The binder in this post covers a patch of a bacterial ABM domain-containing protein where a helical stretch runs into a strand. The surface mixes oily side chains with charged ones of both signs, and the binder, a 66-residue minibinder, meets it with two helices and a loop.

Target sequence: MNEPYLQVIAHYFAKPGNGERVIELLAQLAPPTRAEPGNLDYAYFRSPVDPDHIVILERYRDAGGLDAHRETPHFQRIGIGEIIPLLDRRDVTRYMVLPDTGTATLPGAAR

Starting binder: SQARKLLRRAFAPGLTPSQRQGYVKYLVDEYKDQPEARRLHRKFRRLGDKLTPELRRELREFVRRQ

Predicted structure:
């Protein structure tokens, strides 16, 4: 992949004992998410030391792809309507990933 | 605005309690750095996840200022 993309990293901290249910719901949410025109990847992982801690790695073409994802019926029904109520906390970070040109030192680069 | 869309969805008639919880929490998480958003979420939870007329007015005013 030679184009920029938006990386999303979501940490879901489920209420005690609900990690398994969140995984089941993510199994339902992931296929229609992967079918979205703006989605490039959707993967989810359960912590081996905290079964109620789940990490989701998502890639989108750009911020518009993520915005479209948030508007889909599957995200609203499953993500907002079923998963979010099972969480104590949700930490989401996003950033653009750019092609590595290797031709210049970026301003402020550490020595 | 996305905040207004989320609020409209949270206020929709016919939502299940889970759906209402989800929309309110998702809306509040968008403004989690503001103490007022956290206070409104706590009020919602103390009311048994219900949107009383007073809480609806508070949420509308909060969203209007964003």
């Amino acid at each position: 992949m030679n184009e920029p993309y938006l990386q999303v990293i979501a940490h879901y901290f489920a209420k005690p004992g609900n990690g398994e249910r969140v995984i089941e719901l993510l199994a339902q949410l992931a296929p229609p998410t992967r079918a979205e025109p703006g989605n490039l990847d959707y993967a989810y992982f359960r912590s081996p030391v905290d079964p109620d801690h789940i990490v989701i790695l998502e890639r989108y073409r750009d911020a518009g792809g993520l915005d479209a994802h948030r508007e889909t019926p599957h995200f609203q029904r499953i993500g907002i309507g079923e998963i979010i109520p099972l969480l104590d906390r949700r930490d989401v970070t996003r950033y653009m990933v750019l092609p590595d040109t290797g031709t210049a030192t970026l301003p402020g680069a550490a020595r | 605005s996305q905040a207004r869309k989320l609020l409209r969805r949270a206020f929709a008639p016919g939502l299940t309690p889970s759906q209402r919880q989800g929309y309110v929490k998702y809306l509040v998480d968008e403004y989690k750095d503001q103490p007022e958003a956290r206070r409104l979420h706590r009020k919602f939870r103390r009311l048994g996840d219900k949107l009383t007329p007073e809480l609806r007015r508070e949420l509308r005013e909060f969203v209007r200022r964003q």

Every structure and outcome here comes from a prediction model, so effects on binding are plausible guesses and none has been measured. Each trial mutates the binder and is compared with the parent sequence, the best design up to that point.

Q: What does glycine 22 to valine do in the second helix?

A: Computed binding goes down sharply. The binder's Gly22 only grazes target Ile80, Ile84 and Pro85, and with valine the model finds no convincing complex. The helix probably lies too close to the target here to fit a branched side chain.

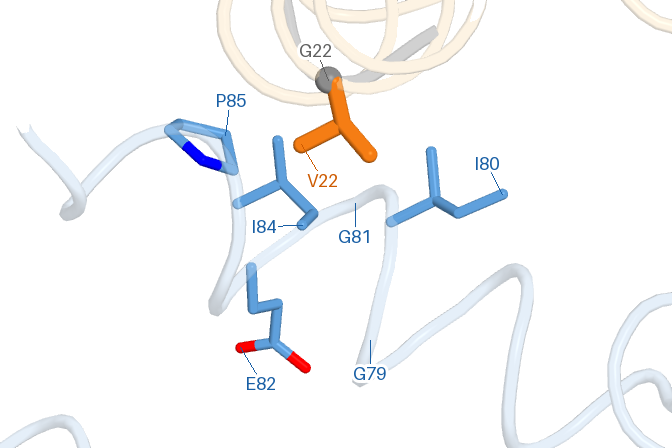
Glycine 22 to valine, laid onto the parent's pose near target Ile80, Ile84 and Pro85, with the old side chain gray, the new one orange and the target blue. These views use one predicted model apiece and draw its polar contacts as dashes; the description keeps to bonds found in a majority of the models.

Q: What about lysine 25 to histidine together with aspartate 29 to lysine?

A: The pair badly underperforms in silico. In the parent's second helix, Lys25 rests against target Ile84 and Asp29 forms a salt bridge with target Arg90. The variant has no reliable pose. A lysine facing that arginine could repel it, though either mutation may be responsible.

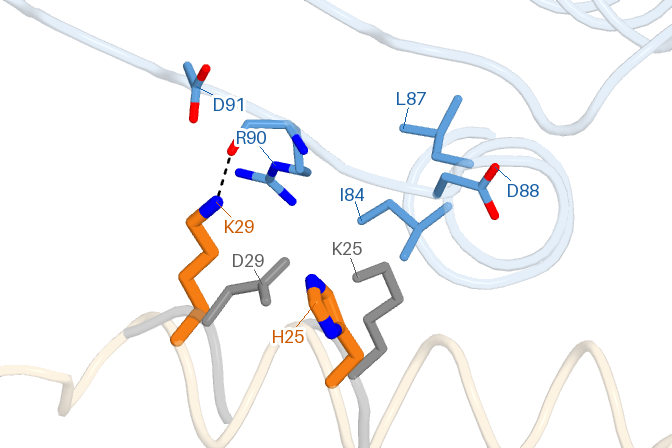
Lysine 25 to histidine and aspartate 29 to lysine, with target Ile84 and Arg90.

Q: And aspartate 29 to asparagine alone?

A: Predicted affinity decreases steeply, and the model cannot place the binder with confidence. Asparagine keeps roughly the same shape but has no charge, so it likely gives up the salt bridge to target Arg90 with little in return.

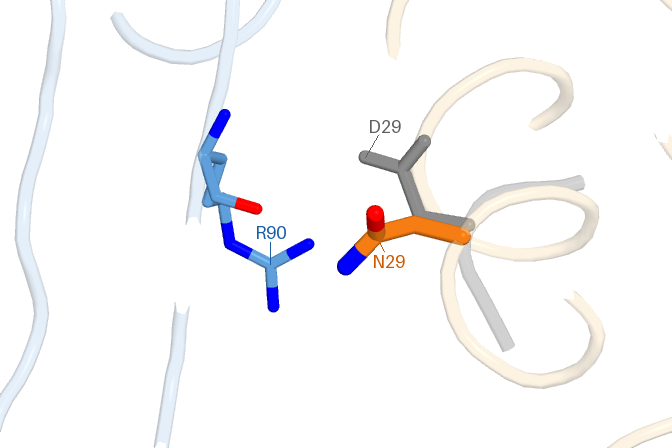
Aspartate 29 to asparagine, with target Arg90.

Q: How do tyrosine 26 to aspartate and lysine 32 to leucine fare together?

A: This variant is far less likely to bind, by the model, and has no dependable pose. The binder's Tyr26 hydrogen-bonds to target Arg70 and nestles among Phe75, Ile80, Ile84 and Arg90, while its loop residue Lys32 pairs with target Asp91. A short acid seems ill suited to that oily hollow, and leucine cannot form a salt bridge, but the two effects cannot be separated.

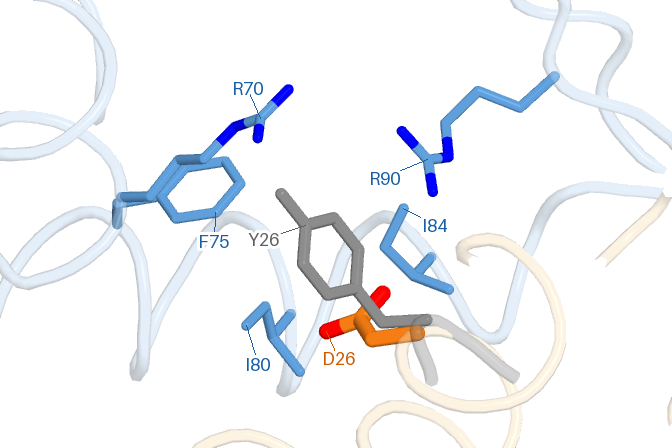
Tyrosine 26 to aspartate, laid onto the parent's pose near target Arg70, Phe75, Ile80 and Ile84.

Q: What comes of tyrosine 26 to methionine with aspartate 29 to tryptophan?

A: The pair outperforms the parent in silico, and both mutations are carried forward. Met26 loses the hydrogen bond to target Arg70 but still fits against Phe75, Ile80, Ile84 and Arg90. Trp29 trades the salt bridge for broad contact with target Ile84, Leu87, Asp88, Arg89 and Arg90. The binder's Lys25 also gains hydrogen bonds to the backbone of target Ile84 and Pro85, while coming near the like-charged target Lys15. The wider packing plausibly outweighs the lost polar bonds, though neither mutation can be credited alone.

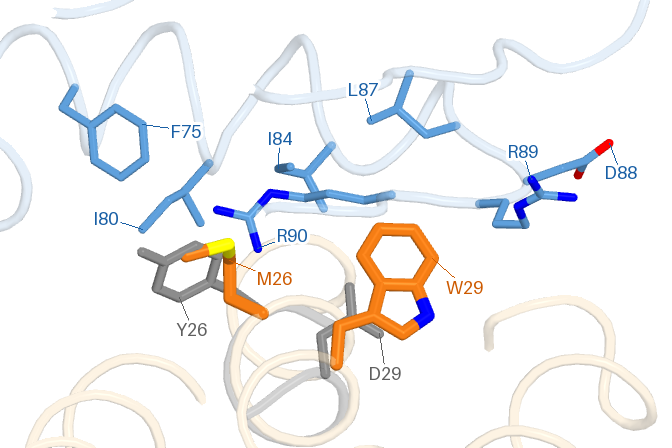
Tyrosine 26 to methionine and aspartate 29 to tryptophan, with target Phe75, Ile80, Ile84, Leu87 and Arg90.

Q: What does arginine 9 to leucine do in the first helix?

A: Computed binding drops a long way. The binder's Arg9 forms a salt bridge with target Glu71 and leans on Gln76, whereas leucine keeps no lasting contact, presumably being too short and nonpolar. The binder's Lys32 also loses its bonds to target Asp91 and the Arg90 backbone.

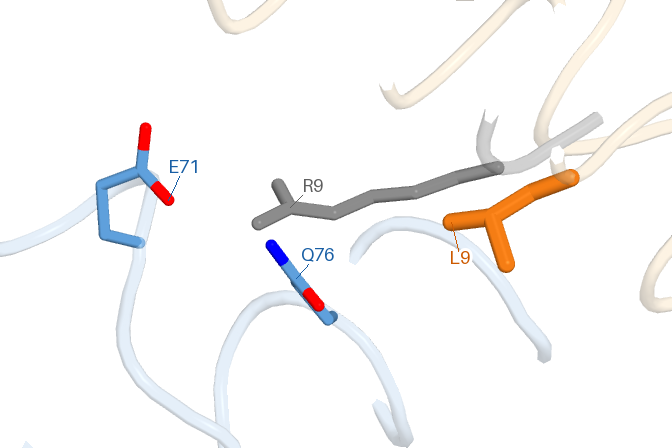
Arginine 9 to leucine, with target Glu71 and Gln76.

Q: What about lysine 5 to leucine, one turn away?

A: Predicted affinity decreases. In the parent, Lys5 also forms a salt bridge with target Glu71, which leucine merely brushes. The binder's Arg9 gains a hydrogen bond to target Gln76, but its Lys32 loses the one to the Arg90 backbone. This acidic spot seems to favor a second positive partner.

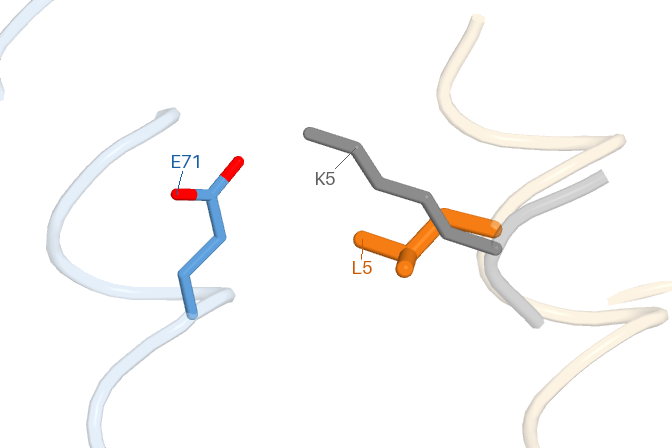
Lysine 5 to leucine, with target Glu71.

Q: How do methionine 26 to histidine and tryptophan 29 to isoleucine fare?

A: They underperform in silico by a wide margin, leaving no trustworthy pose. Histidine brings a polar ring to the hollow around target Phe75, Ile80 and Ile84, and isoleucine is probably too small to reach across to target Arg90 as tryptophan does. Either could account for the result.

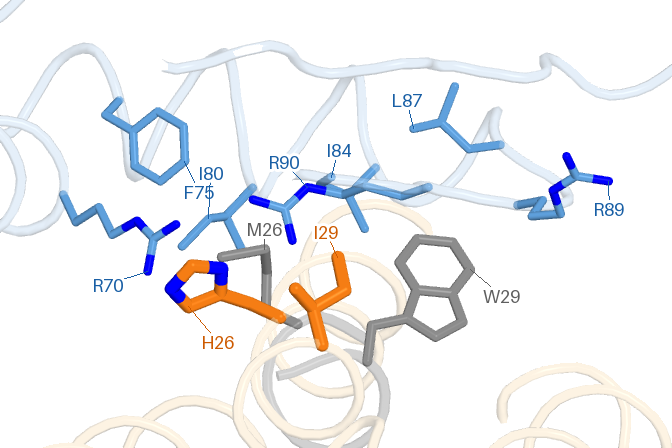
Methionine 26 to histidine and tryptophan 29 to isoleucine, laid onto the parent's pose near target Phe75, Ile84 and Arg90.

Q: What happens with tyrosine 23 to glutamate?

A: By the model, the design becomes much less likely to bind, and its placement is uncertain. Tyr23, in the binder's second helix, hydrogen-bonds to target Gln76 and lies against Ile80. Glutamate can accept hydrogen bonds, but its charge is likely a poor substitute for a ring beside that isoleucine.

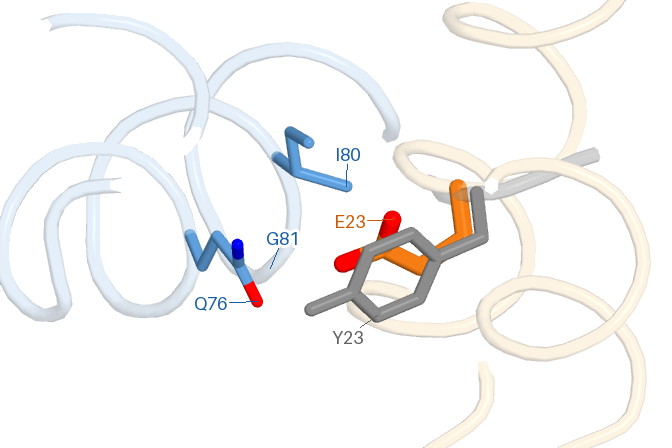
Tyrosine 23 to glutamate, laid onto the parent's pose near target Gln76 and Ile80.

Q: And arginine 9 to aspartate?

A: Predicted affinity falls heavily. Aspartate holds no steady contact with the target, as might be expected of a short acid facing target Glu71. Farther off, the binder's Trp29 loses touch with target Asp88, and its Lys32 with the Arg90 backbone.

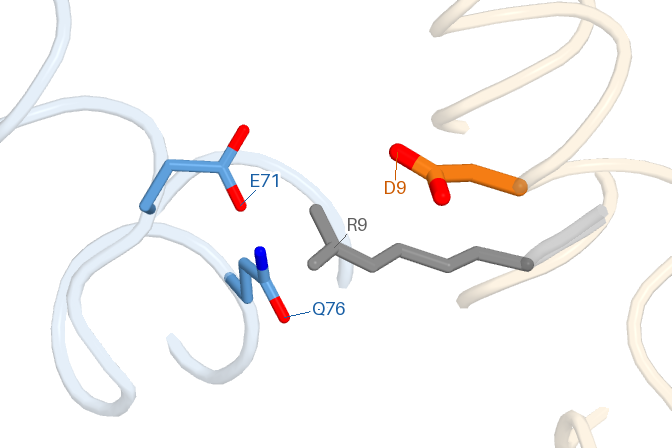
Arginine 9 to aspartate, with target Glu71 and Gln76.

Q: What does lysine 25 to arginine do?

A: Computed binding goes down. Like the lysine, arginine lies against target Ile84, hydrogen-bonds to the backbone of Ile84, Pro85 and Leu87, and sits near target Lys15. The binder's Lys32 loses its hydrogen bond to the target's Arg90 backbone, but the local contacts do not explain the decline.

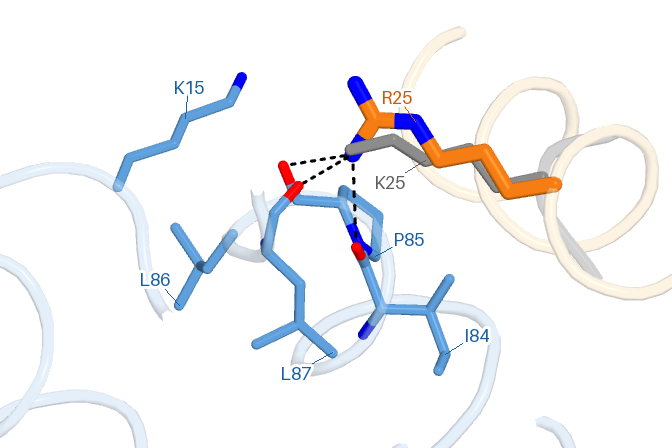
Lysine 25 to arginine, with target Lys15, Ile84, Pro85 and Leu87.

Q: What about aspartate 49 to histidine, in a loop?

A: Predicted affinity increases, and this variant becomes the parent sequence. Neither side chain makes a lasting contact with the target, so the interface offers no explanation. An indirect effect on the binder's shape or charge is possible.

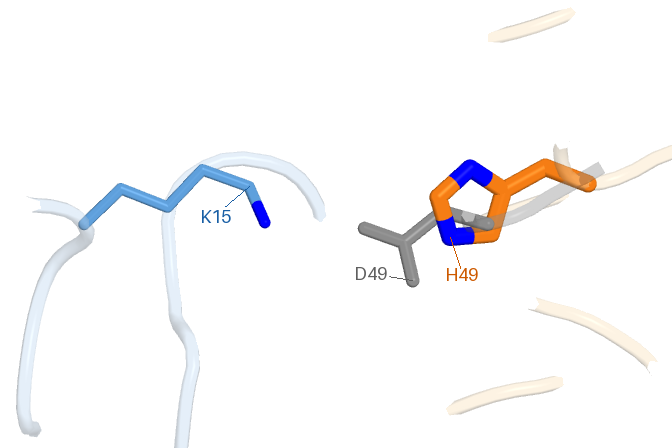
Aspartate 49 to histidine, with target Lys15.

Q: How do arginine 9 to phenylalanine and glutamine 21 to glutamate fare?

A: The combination strongly underperforms in silico and yields no confident complex. Phenylalanine cannot pair with target Glu71, while glutamate puts a charge where the binder's second helix rests on target Pro85. The other trials at position 9 make the lost arginine a suspect, but both mutations may contribute.

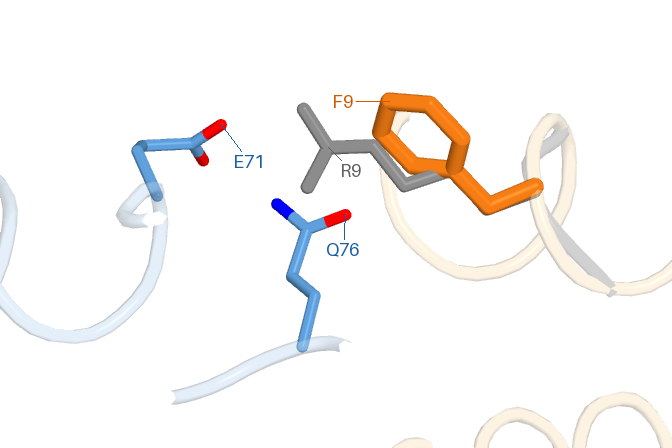
Arginine 9 to phenylalanine, laid onto the parent's pose near target Glu71 and Gln76.

Q: What happens with glutamate 30 to histidine?

A: The model rates this design far less likely to bind and cannot settle on a pose. The parent's Glu30, in the second helix, forms a salt bridge with target Arg70. A mostly neutral histidine probably cannot replace that attraction.

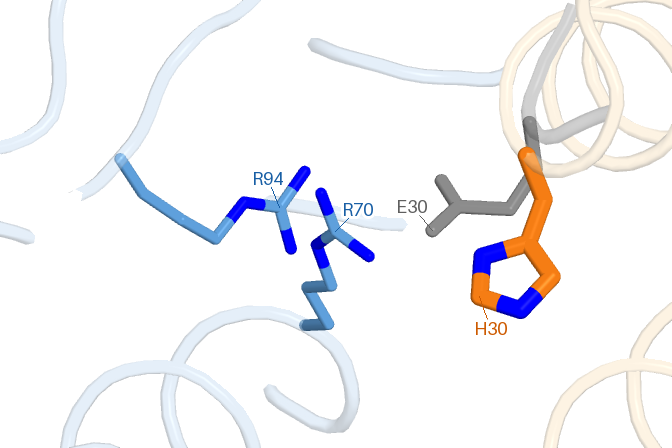
Glutamate 30 to histidine, laid onto the parent's pose near target Arg70 and Arg94.

Q: And arginine 9 to glutamine?

A: Computed binding goes down, though less severely than with leucine or aspartate here. Glutamine loses the salt bridge to target Glu71 but hydrogen-bonds to Gln76, and the binder's Lys5 now packs against Glu71. A neutral polar side chain appears to do part of arginine's job.

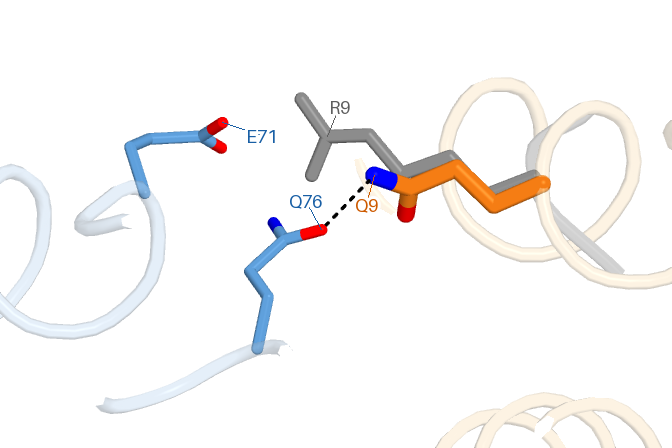
Arginine 9 to glutamine, with target Glu71 and Gln76.

Q: What comes of glutamine 21 to isoleucine with lysine 32 to valine?

A: Predicted affinity decreases. The binder's Ile21 still rests on target Pro85, but Val32 keeps none of the lysine's contacts with target Asp91 or the Arg90 backbone. That loss is the likelier cause, although neither mutation is tested alone.

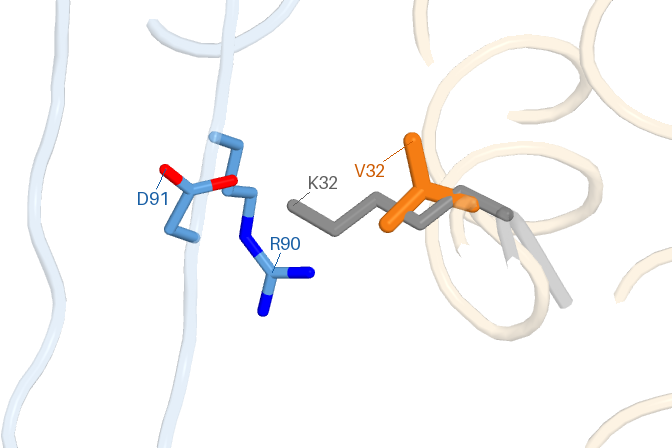
Lysine 32 to valine, with target Arg90 and Asp91.

Q: What does tryptophan 29 to glutamine do?

A: Computed binding plunges, and no reliable pose remains. Glutamine has neither the broad ring that covers target Ile84 and Leu87 through Arg90 nor the charge with which the original aspartate held Arg90. The position seems to need one or the other.

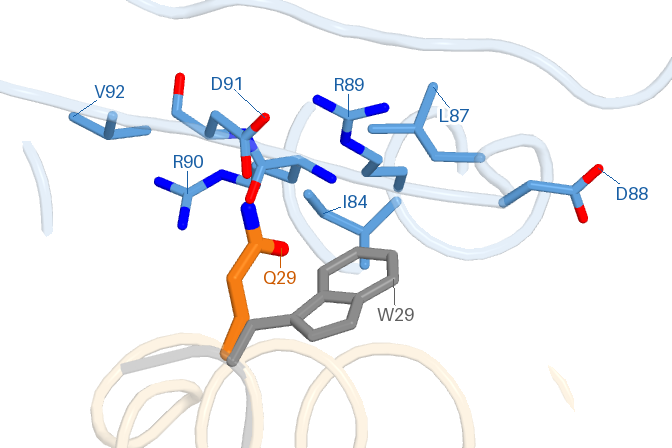
Tryptophan 29 to glutamine, laid onto the parent's pose near target Ile84, Leu87 and Arg90.

Q: How do arginine 9 to isoleucine and glutamate 30 to leucine fare?

A: This variant is much less likely to bind, by the model, which finds no convincing placement. The nonpolar side chains remove the salt bridges to target Glu71 and Arg70. Both positions are sensitive in single mutations, so either loss might be enough.

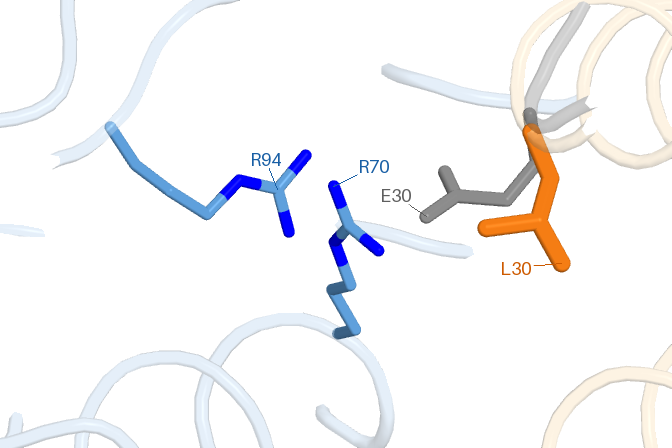
Glutamate 30 to leucine, laid onto the parent's pose near target Arg70 and Arg94.

The best design overall carries tyrosine 26 to methionine, aspartate 29 to tryptophan and aspartate 49 to histidine. It far outperforms the starting binder in silico, and its predicted interface is confident.

Final binder: SQARKLLRRAFAPGLTPSQRQGYVKMLVWEYKDQPEARRLHRKFRRLGHKLTPELRRELREFVRRQ

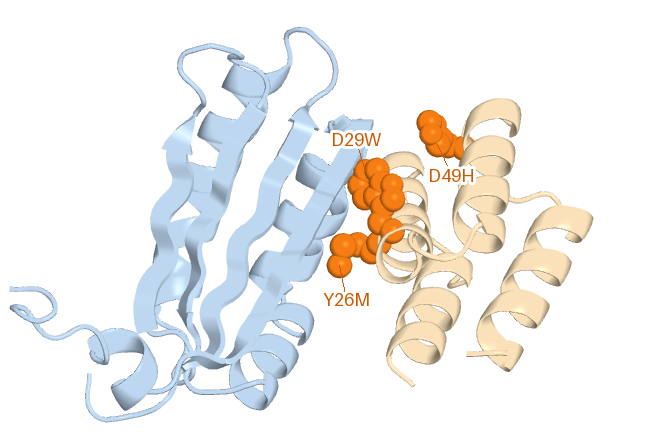
The final complex, with the target pale blue, the binder pale orange and the side chains that differ from the start as orange spheres.

For this target, the predictions favor a closely packed center on the binder's second helix. That means tiny Gly22 where the chains draw close, aromatic Tyr23 against target Ile80, hydrophobic Met26 among target Phe75, Ile80 and Ile84, and broad Trp29 reaching from target Ile84 to Arg90. The binder's Lys25 bonds to the target backbone alongside and does better than arginine.

Around that center, the predictions favor complementary charges: binder Lys5 and especially Arg9 for target Glu71, binder Glu30 for target Arg70, and probably binder Lys32 for target Asp91. His49 is favored too, for no visible reason. They argue against added bulk at binder position 22, acids at 23 and perhaps 26, smaller neutral side chains at 29, and neutralizing or reversing the charges around the rim.